Interviewer: What surface of the target does this nanobody cover?

Designer: A largely hydrophobic patch of helices and strands, with an adjoining loop, on a DUF370 domain-containing protein from Eubacteriales. The structures and the effects on binding are all computed, not measured.

Interviewer: Numbering runs sequentially along each chain, with no antibody scheme. The target is: MIYMYIHIGGDITLPSDKIIGIFDIEKTSVNKDVNDYLMKLQKQGRIYYVSYDMPKSFIVTKDYVYISNVSVFTLKRRFADNEIRSEI

The starting nanobody is: QVQLQESGGGLVQAGGSLRLSCTTSGFTDSLFIVSWFRQAPGEEREFVGAIQVGNGYTDYADSVKGRFTISRDNAKNTFYLQMNSLKTEDTAVYYCAAAGLLDLLRRGKYPYWGQGTQVTVSS

Predicted complex (target, then binder):
């Protein structure tokens, strides 16, 4: 019954239940398997860059990976806030 | 490697229009984003707008929204900046820049730049 939306940067909000994972770019950008995955998605047109500011995170959904300037810490807090609110 | 060359700059009256071109060559299959920047004398280089190559999405600086449009040709090796309703404040050297996805993720910067083309808007 959770219908909450998470702002992930730029003008983009996502339904919280569509988010599969949230990853820190600095910690993952040196990983070859992650880079190969992202390059494959780029070739398929499935990467969306939500803001032209310094990227901090990428957010995985079924259809797209979003590259965002919002930190993983901030995104996780937005999830926690939504979970508390939606308990009613 | 990717090489970029701007063209189409010149002198234009305020209120007029001008179209800049950015021709790309080299390993262009690796490009994720092409962006336009501008720099007036004594000022920092500022973002004008960008196009994401794979999905065609564009975004623009607030100062040019509604007046400037970025597009790509059918051959997919030339990117355009259509500038309408030009103001004297738009006077600058305009640069196109490009990056692959991993360039952005690792450094947040554009490794490929053109030489620039001068746009001068007279009153």
């Amino acid at each position: 019954m959770i219908y909450m939306y998470i702002h992930i940067g730029g003008d983009i909000t996502l339904p919280s239940d569509k988010i599969i994972g949230i990853f820190d770019i600095e910690k993952t950008s040196v990983n070859k398997d992650v880079n190969d995955y992202l390059m494959k998605l780029q070739k398929q047109g499935r990467i969306y860059y939500v803001s032209y500011d310094m990227p901090k995170s990428f957010i995985v959904t079924k259809d797209y990976v979003y590259i965002s300037n919002v930190s993983v810490f901030t995104l996780k807090r937005r999830f926690a806030d939504n979970e508390i609110r939606s308990e009613i | 490697q990717v090489q970029l060359q701007e063209s189409g700059g010149g002198l234009v009256q305020a209120g007029g229009s001008l179209r800049l071109s950015c021709t790309t060559s080299g390993f262009t299959d690796s490009l994720f984003i092409v962006s336009w920047f501008r720099q007036a004398p004594g000022e920092e280089r500022e973002f004008v707008g960008a196009i994401q190559v794979g999905n065609g999405y564009t975004d623009y600086a607030d100062s040019v929204k509604g007046r400037f449009t970025i597009s790509r040709d059918n051959a997919k090796n030339t990117f355009y900046l259509q500038m309408n309703s030009l103001k004297t404040e738009d006077t600058a050297v305009y640069y196109c820049a490009a990056a692959g996805l991993l360039d952005l993720l690792r450094r947040g910067k554009y490794p490929y730049w053109g030489q620039g083309t001068q746009v001068t808007v007279s009153s």

What does L31N+L101W do, in the binder's CDR1 and CDR3?

Designer: Predicted affinity falls sharply, and no reliable bound structure emerges. In the baseline, L31 hydrogen-bonds through its backbone to target Q42, while L101 nestles against target L38, M39, Q42 and I47. Tryptophan may be too bulky there, but either substitution could be responsible.

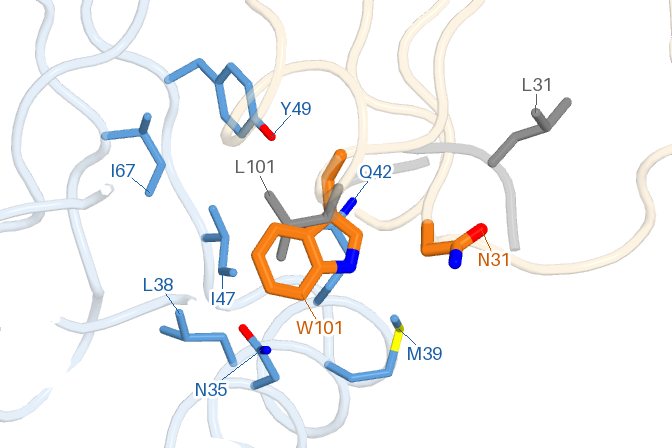
L31N+L101W near target L38, M39, Q42 and I47, with old side chains gray, new ones orange and target residues blue. Only one of the repeated predictions is pictured each time, with dashes for its possible hydrogen bonds; the text goes by what most predictions agree on, which may be fewer bonds.

Interviewer: And L31A+D59E?

Designer: The predicted effect is strongly negative, again without a dependable pose. D59, in CDR2, originally rests against target Y52. Both variants replace L31, so its side chain may matter despite its bond coming from the backbone.

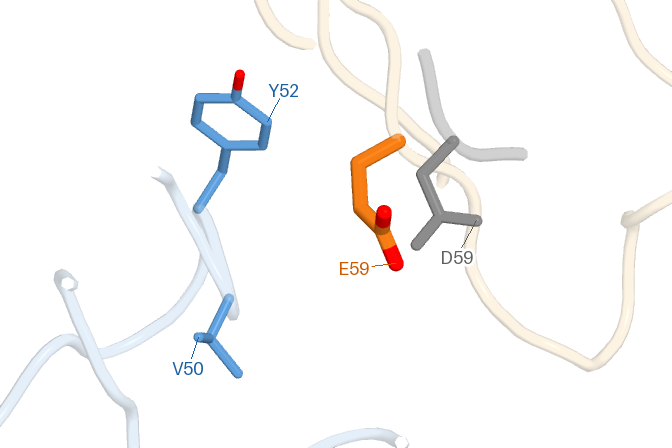
D59E beside target V50 and Y52.

Interviewer: What about Y57R, in CDR2?

Designer: Predicted binding is essentially unchanged, so the baseline stays. Arginine lies against target Y48 as tyrosine does, its long side chain plausibly standing in for the ring.

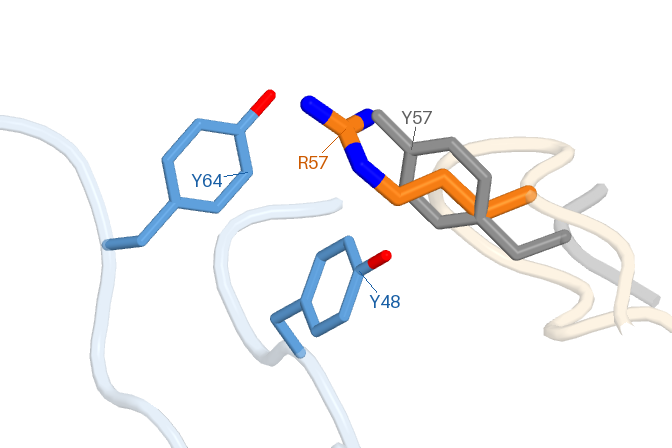
Y57R with target Y48 and Y64.

Interviewer: How does I33L fare in CDR1?

Designer: Predicted binding is improved, and this becomes the baseline. Leucine keeps the contact with target Y49 and also reaches Y52, suggesting that branching farther from the backbone suits these rings.

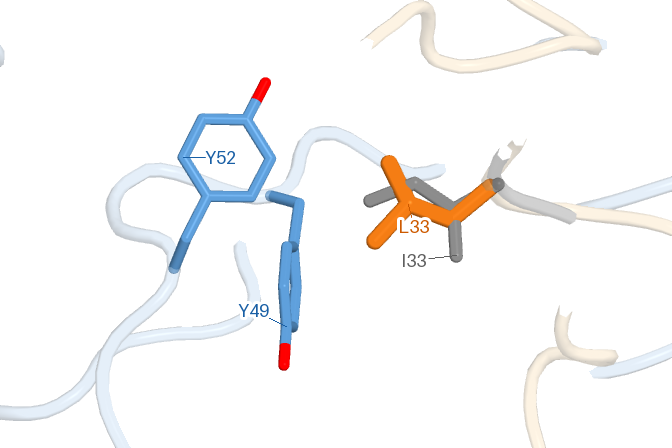
I33L beside target Y49 and Y52.

Interviewer: And L105H, in CDR3?

Designer: The modelled interaction gets weaker. Leucine touches target I25, P55 and I67. Histidine gains hydrogen bonds to target E26 and the P55 backbone but loses I67, while binder L33 and L102 lose target Y49 and N35 respectively. The new bonds apparently cannot repay the lost packing.

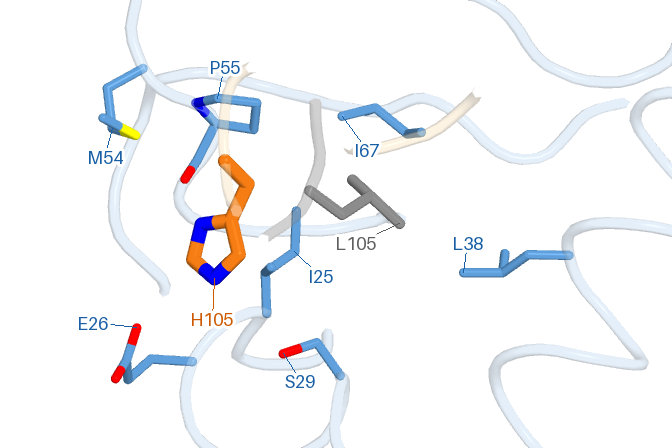
L105H among target I25, E26, P55 and I67.

Interviewer: What happens with Y57R+R107S?

Designer: Predicted affinity rises, and both substitutions carry forward. R57 now hydrogen-bonds to target Y48 as well as lying against it, and binder D59 gains a bond to target Y52. Position 107, in CDR3, only grazes target M54 either way. Since Y57R alone is neutral on the earlier baseline, the credit belongs to the pair.

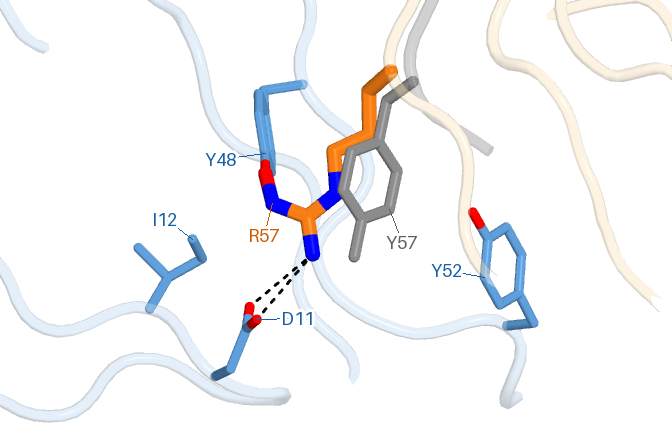
Y57R with target D11, Y48 and Y52.

Interviewer: And F32Y+L102R?

Designer: That is predicted to diminish binding greatly, leaving no trustworthy pose. In the baseline, F32 of CDR1 sits against target Q42, I47 and Y49, and L102 of CDR3 against N35 and M39. Either patch may tolerate added polarity poorly.

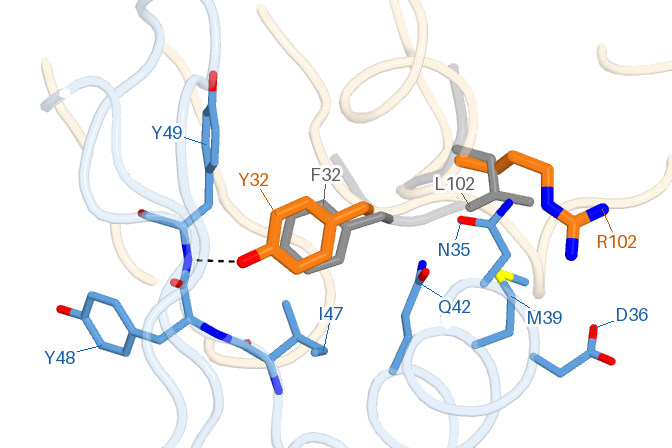
F32Y+L102R near target N35, M39, Q42, I47 and Y49.

Interviewer: What does L33A+R57Y do?

Designer: Predicted binding is much reduced. Alanine loses leucine's contact with target Y52, probably for lack of reach. Tyrosine leaves target Y48 and merely brushes Y49, V50 and Y52, and the bond from binder D59 to target Y52 disappears.

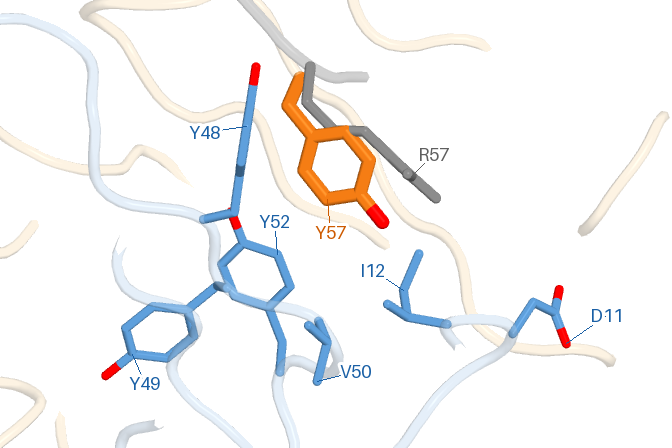
R57Y with target Y48, Y49, V50 and Y52.

Interviewer: How about F32Y+R57V?

Designer: The modelled interaction gets far weaker. Y32 keeps phenylalanine's contacts and adds a hydrogen bond to the target's I47 backbone. Valine still touches target Y48, but its side chain cannot hydrogen-bond, and binder D59 loses its bond to target Y52. Those losses may explain the drop, though the added hydroxyl could also carry a cost.

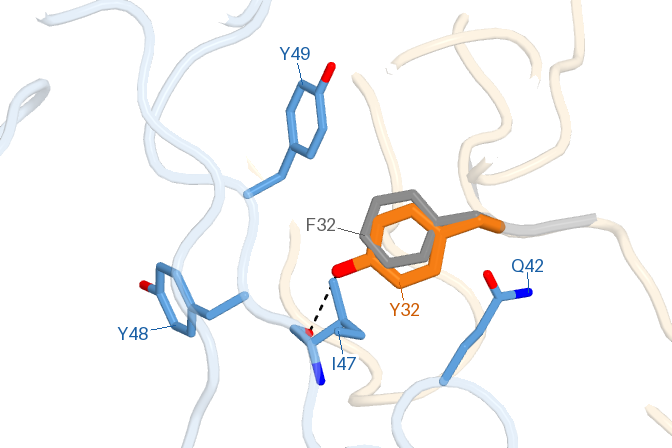
F32Y beside target Q42, I47 and Y49.

Interviewer: And D59Y+A99V?

Designer: The predicted effect is positive, giving a new baseline. The larger Y59 spreads over target Y49, S51 and Y52 and bonds to the Y49 backbone. Its CDR2 neighbours also gain bonds to the target backbone, Q52 at I47 and R57 at Y49 and V50, although binder L33, A50 and Q52 give up some packing. Position 99, in CDR3, makes no lasting target contact before or after, but may contribute indirectly.

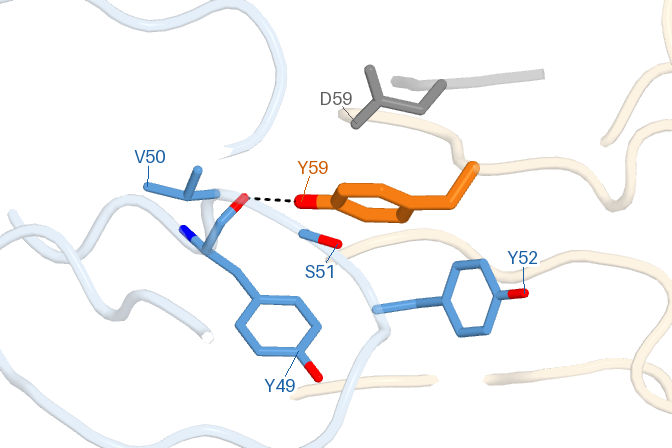
D59Y alongside target Y49, V50, S51 and Y52.

Interviewer: What comes of F32N+Q52F?

Designer: Predicted affinity falls steeply, with no credible pose. Asparagine removes the ring that meets target Q42, I47 and Y49, while phenylalanine cannot reproduce glutamine's bonds to the I47 and Y49 backbone. Either loss might suffice.

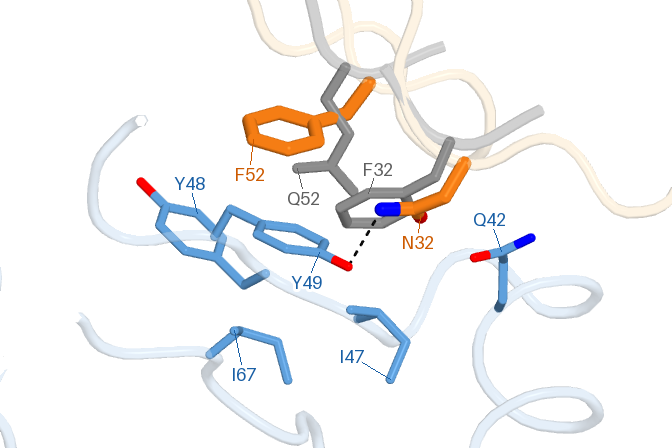
F32N+Q52F near target Q42, I47 and Y49.

Interviewer: And Y59D+K109E?

Designer: The predicted effect is roughly neutral, and the baseline holds. Aspartate bonds to target Y52, and the earlier packing by binder L33, A50 and Q52 returns in place of the recently gained backbone bonds. Position 109, in CDR3, has no stable target contact in either form. The two arrangements seem comparable.

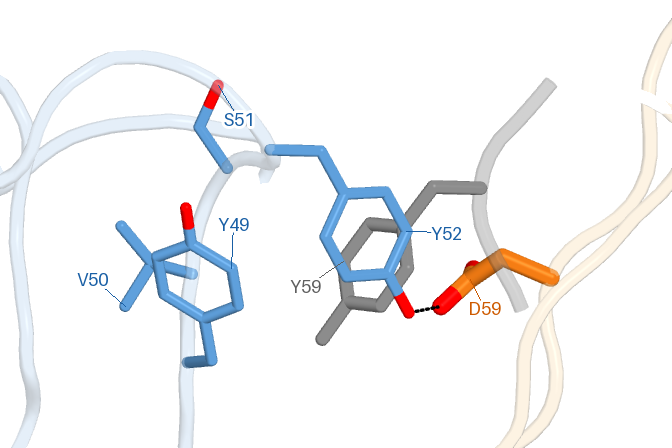
Y59D with target Y49, S51 and Y52.

Interviewer: What about V99G alone?

Designer: It is predicted to diminish binding. Neither residue consistently touches the target, but binder L104 loses its contact with target Y49. Valine may support the shape of CDR3, which flexible glycine would loosen.

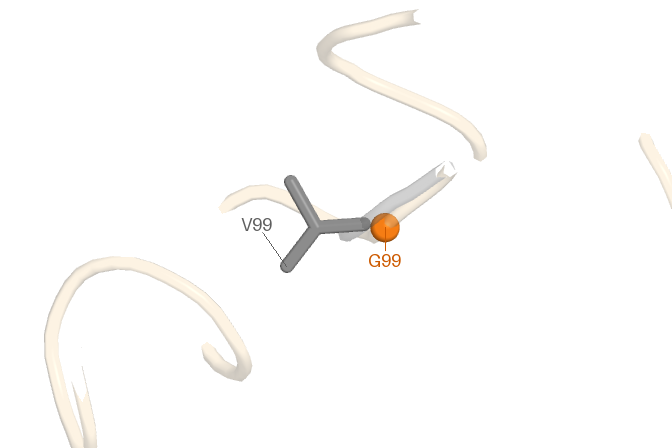
V99G, with no target residue close enough to be drawn.

Interviewer: How does S30R+F32Y fare in CDR1?

Designer: Predicted binding is greatly reduced, and no convincing pose remains. In the baseline, S30 only skims target Q42, whereas F32 contacts Q42, I47 and Y49. Every variant containing F32Y does badly, which casts suspicion on the hydroxyl, though that substitution never appears alone.

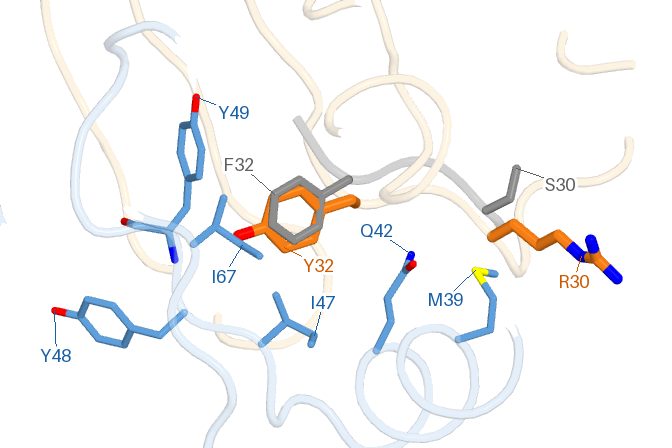
S30R+F32Y near target Q42, I47 and Y49.

Interviewer: And L33A+Y59D?

Designer: The modelled interaction gets much weaker. Alanine loses target Y49, aspartate retreats to target Y52, and binder L105 loses target P55. Binder Q52 trades its bond to the target's I47 backbone for one to Y52. Because Y59D is tolerated alongside K109E, L33A is the likelier cause.

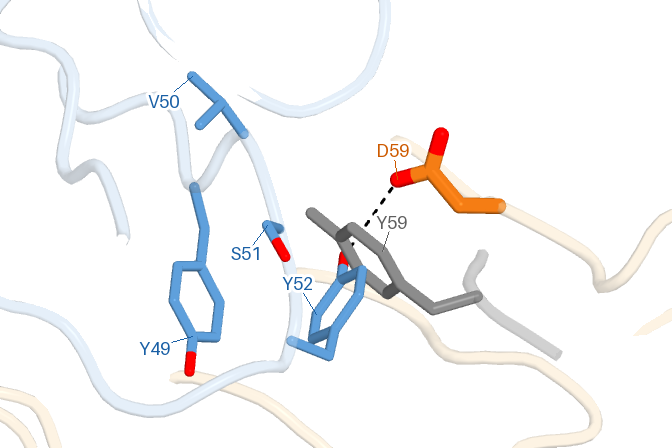
Y59D beside target Y49, V50, S51 and Y52.

Interviewer: What does R57Y+S107R do?

Designer: Predicted affinity falls. Tyrosine still leans on target Y48 but lacks arginine's bonds to that residue and to the Y49 and V50 backbone, and binder Y59 loses target S51. Position 107 stays at the fringe of target M54, so the contacts point to position 57 without isolating it.

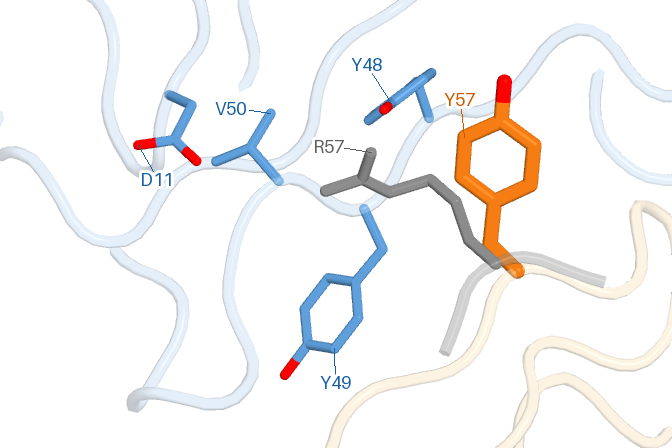
R57Y with target Y48, Y49 and V50.

Interviewer: Which design comes out best overall?

Designer: The one carrying I33L+Y57R+D59Y+A99V+R107S. Its predicted binding is greatly improved over the start, with moderate confidence in the modelled interface. Its sequence is: QVQLQESGGGLVQAGGSLRLSCTTSGFTDSLFLVSWFRQAPGEEREFVGAIQVGNGRTYYADSVKGRFTISRDNAKNTFYLQMNSLKTEDTAVYYCAAVGLLDLLRSGKYPYWGQGTQVTVSS

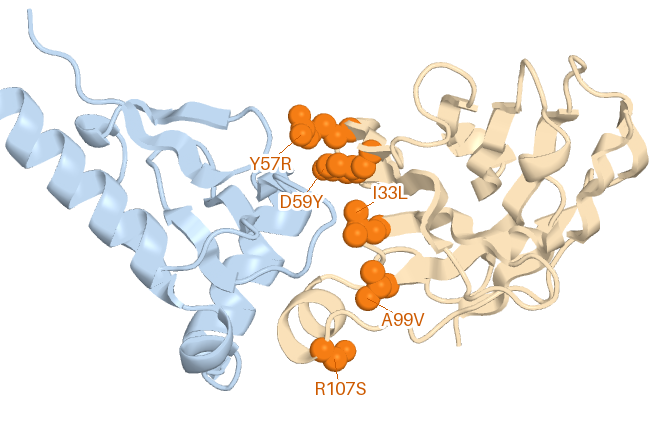
The whole final complex, with the target pale blue, the binder pale orange and side chains that differ from the start as orange spheres.

Interviewer: So what does this target want from a binder?

Designer: The predictions favor hydrophobic packing beside a row of hydrogen bonds. Binder leucines 101, 102 and 105 cover the helical surface around target I25, L38 and M39. Binder F32, L33 and L104 gather around target Y49, and framework F47 meets target Y52.

In CDR2, they favor long hydrogen-bonding side chains, Q52 and R57, along target I47 to V50. Binder position 59 appears to accept tyrosine or aspartate, and valine is preferred to glycine at 99.

They argue against histidine at 105 and, less directly because the evidence comes from paired substitutions, against shrinking L33, replacing L31 or F32, or putting a bulky ring at 101 or a positive charge at 102. An extra hydrogen bond seems a poor trade when it costs hydrophobic packing.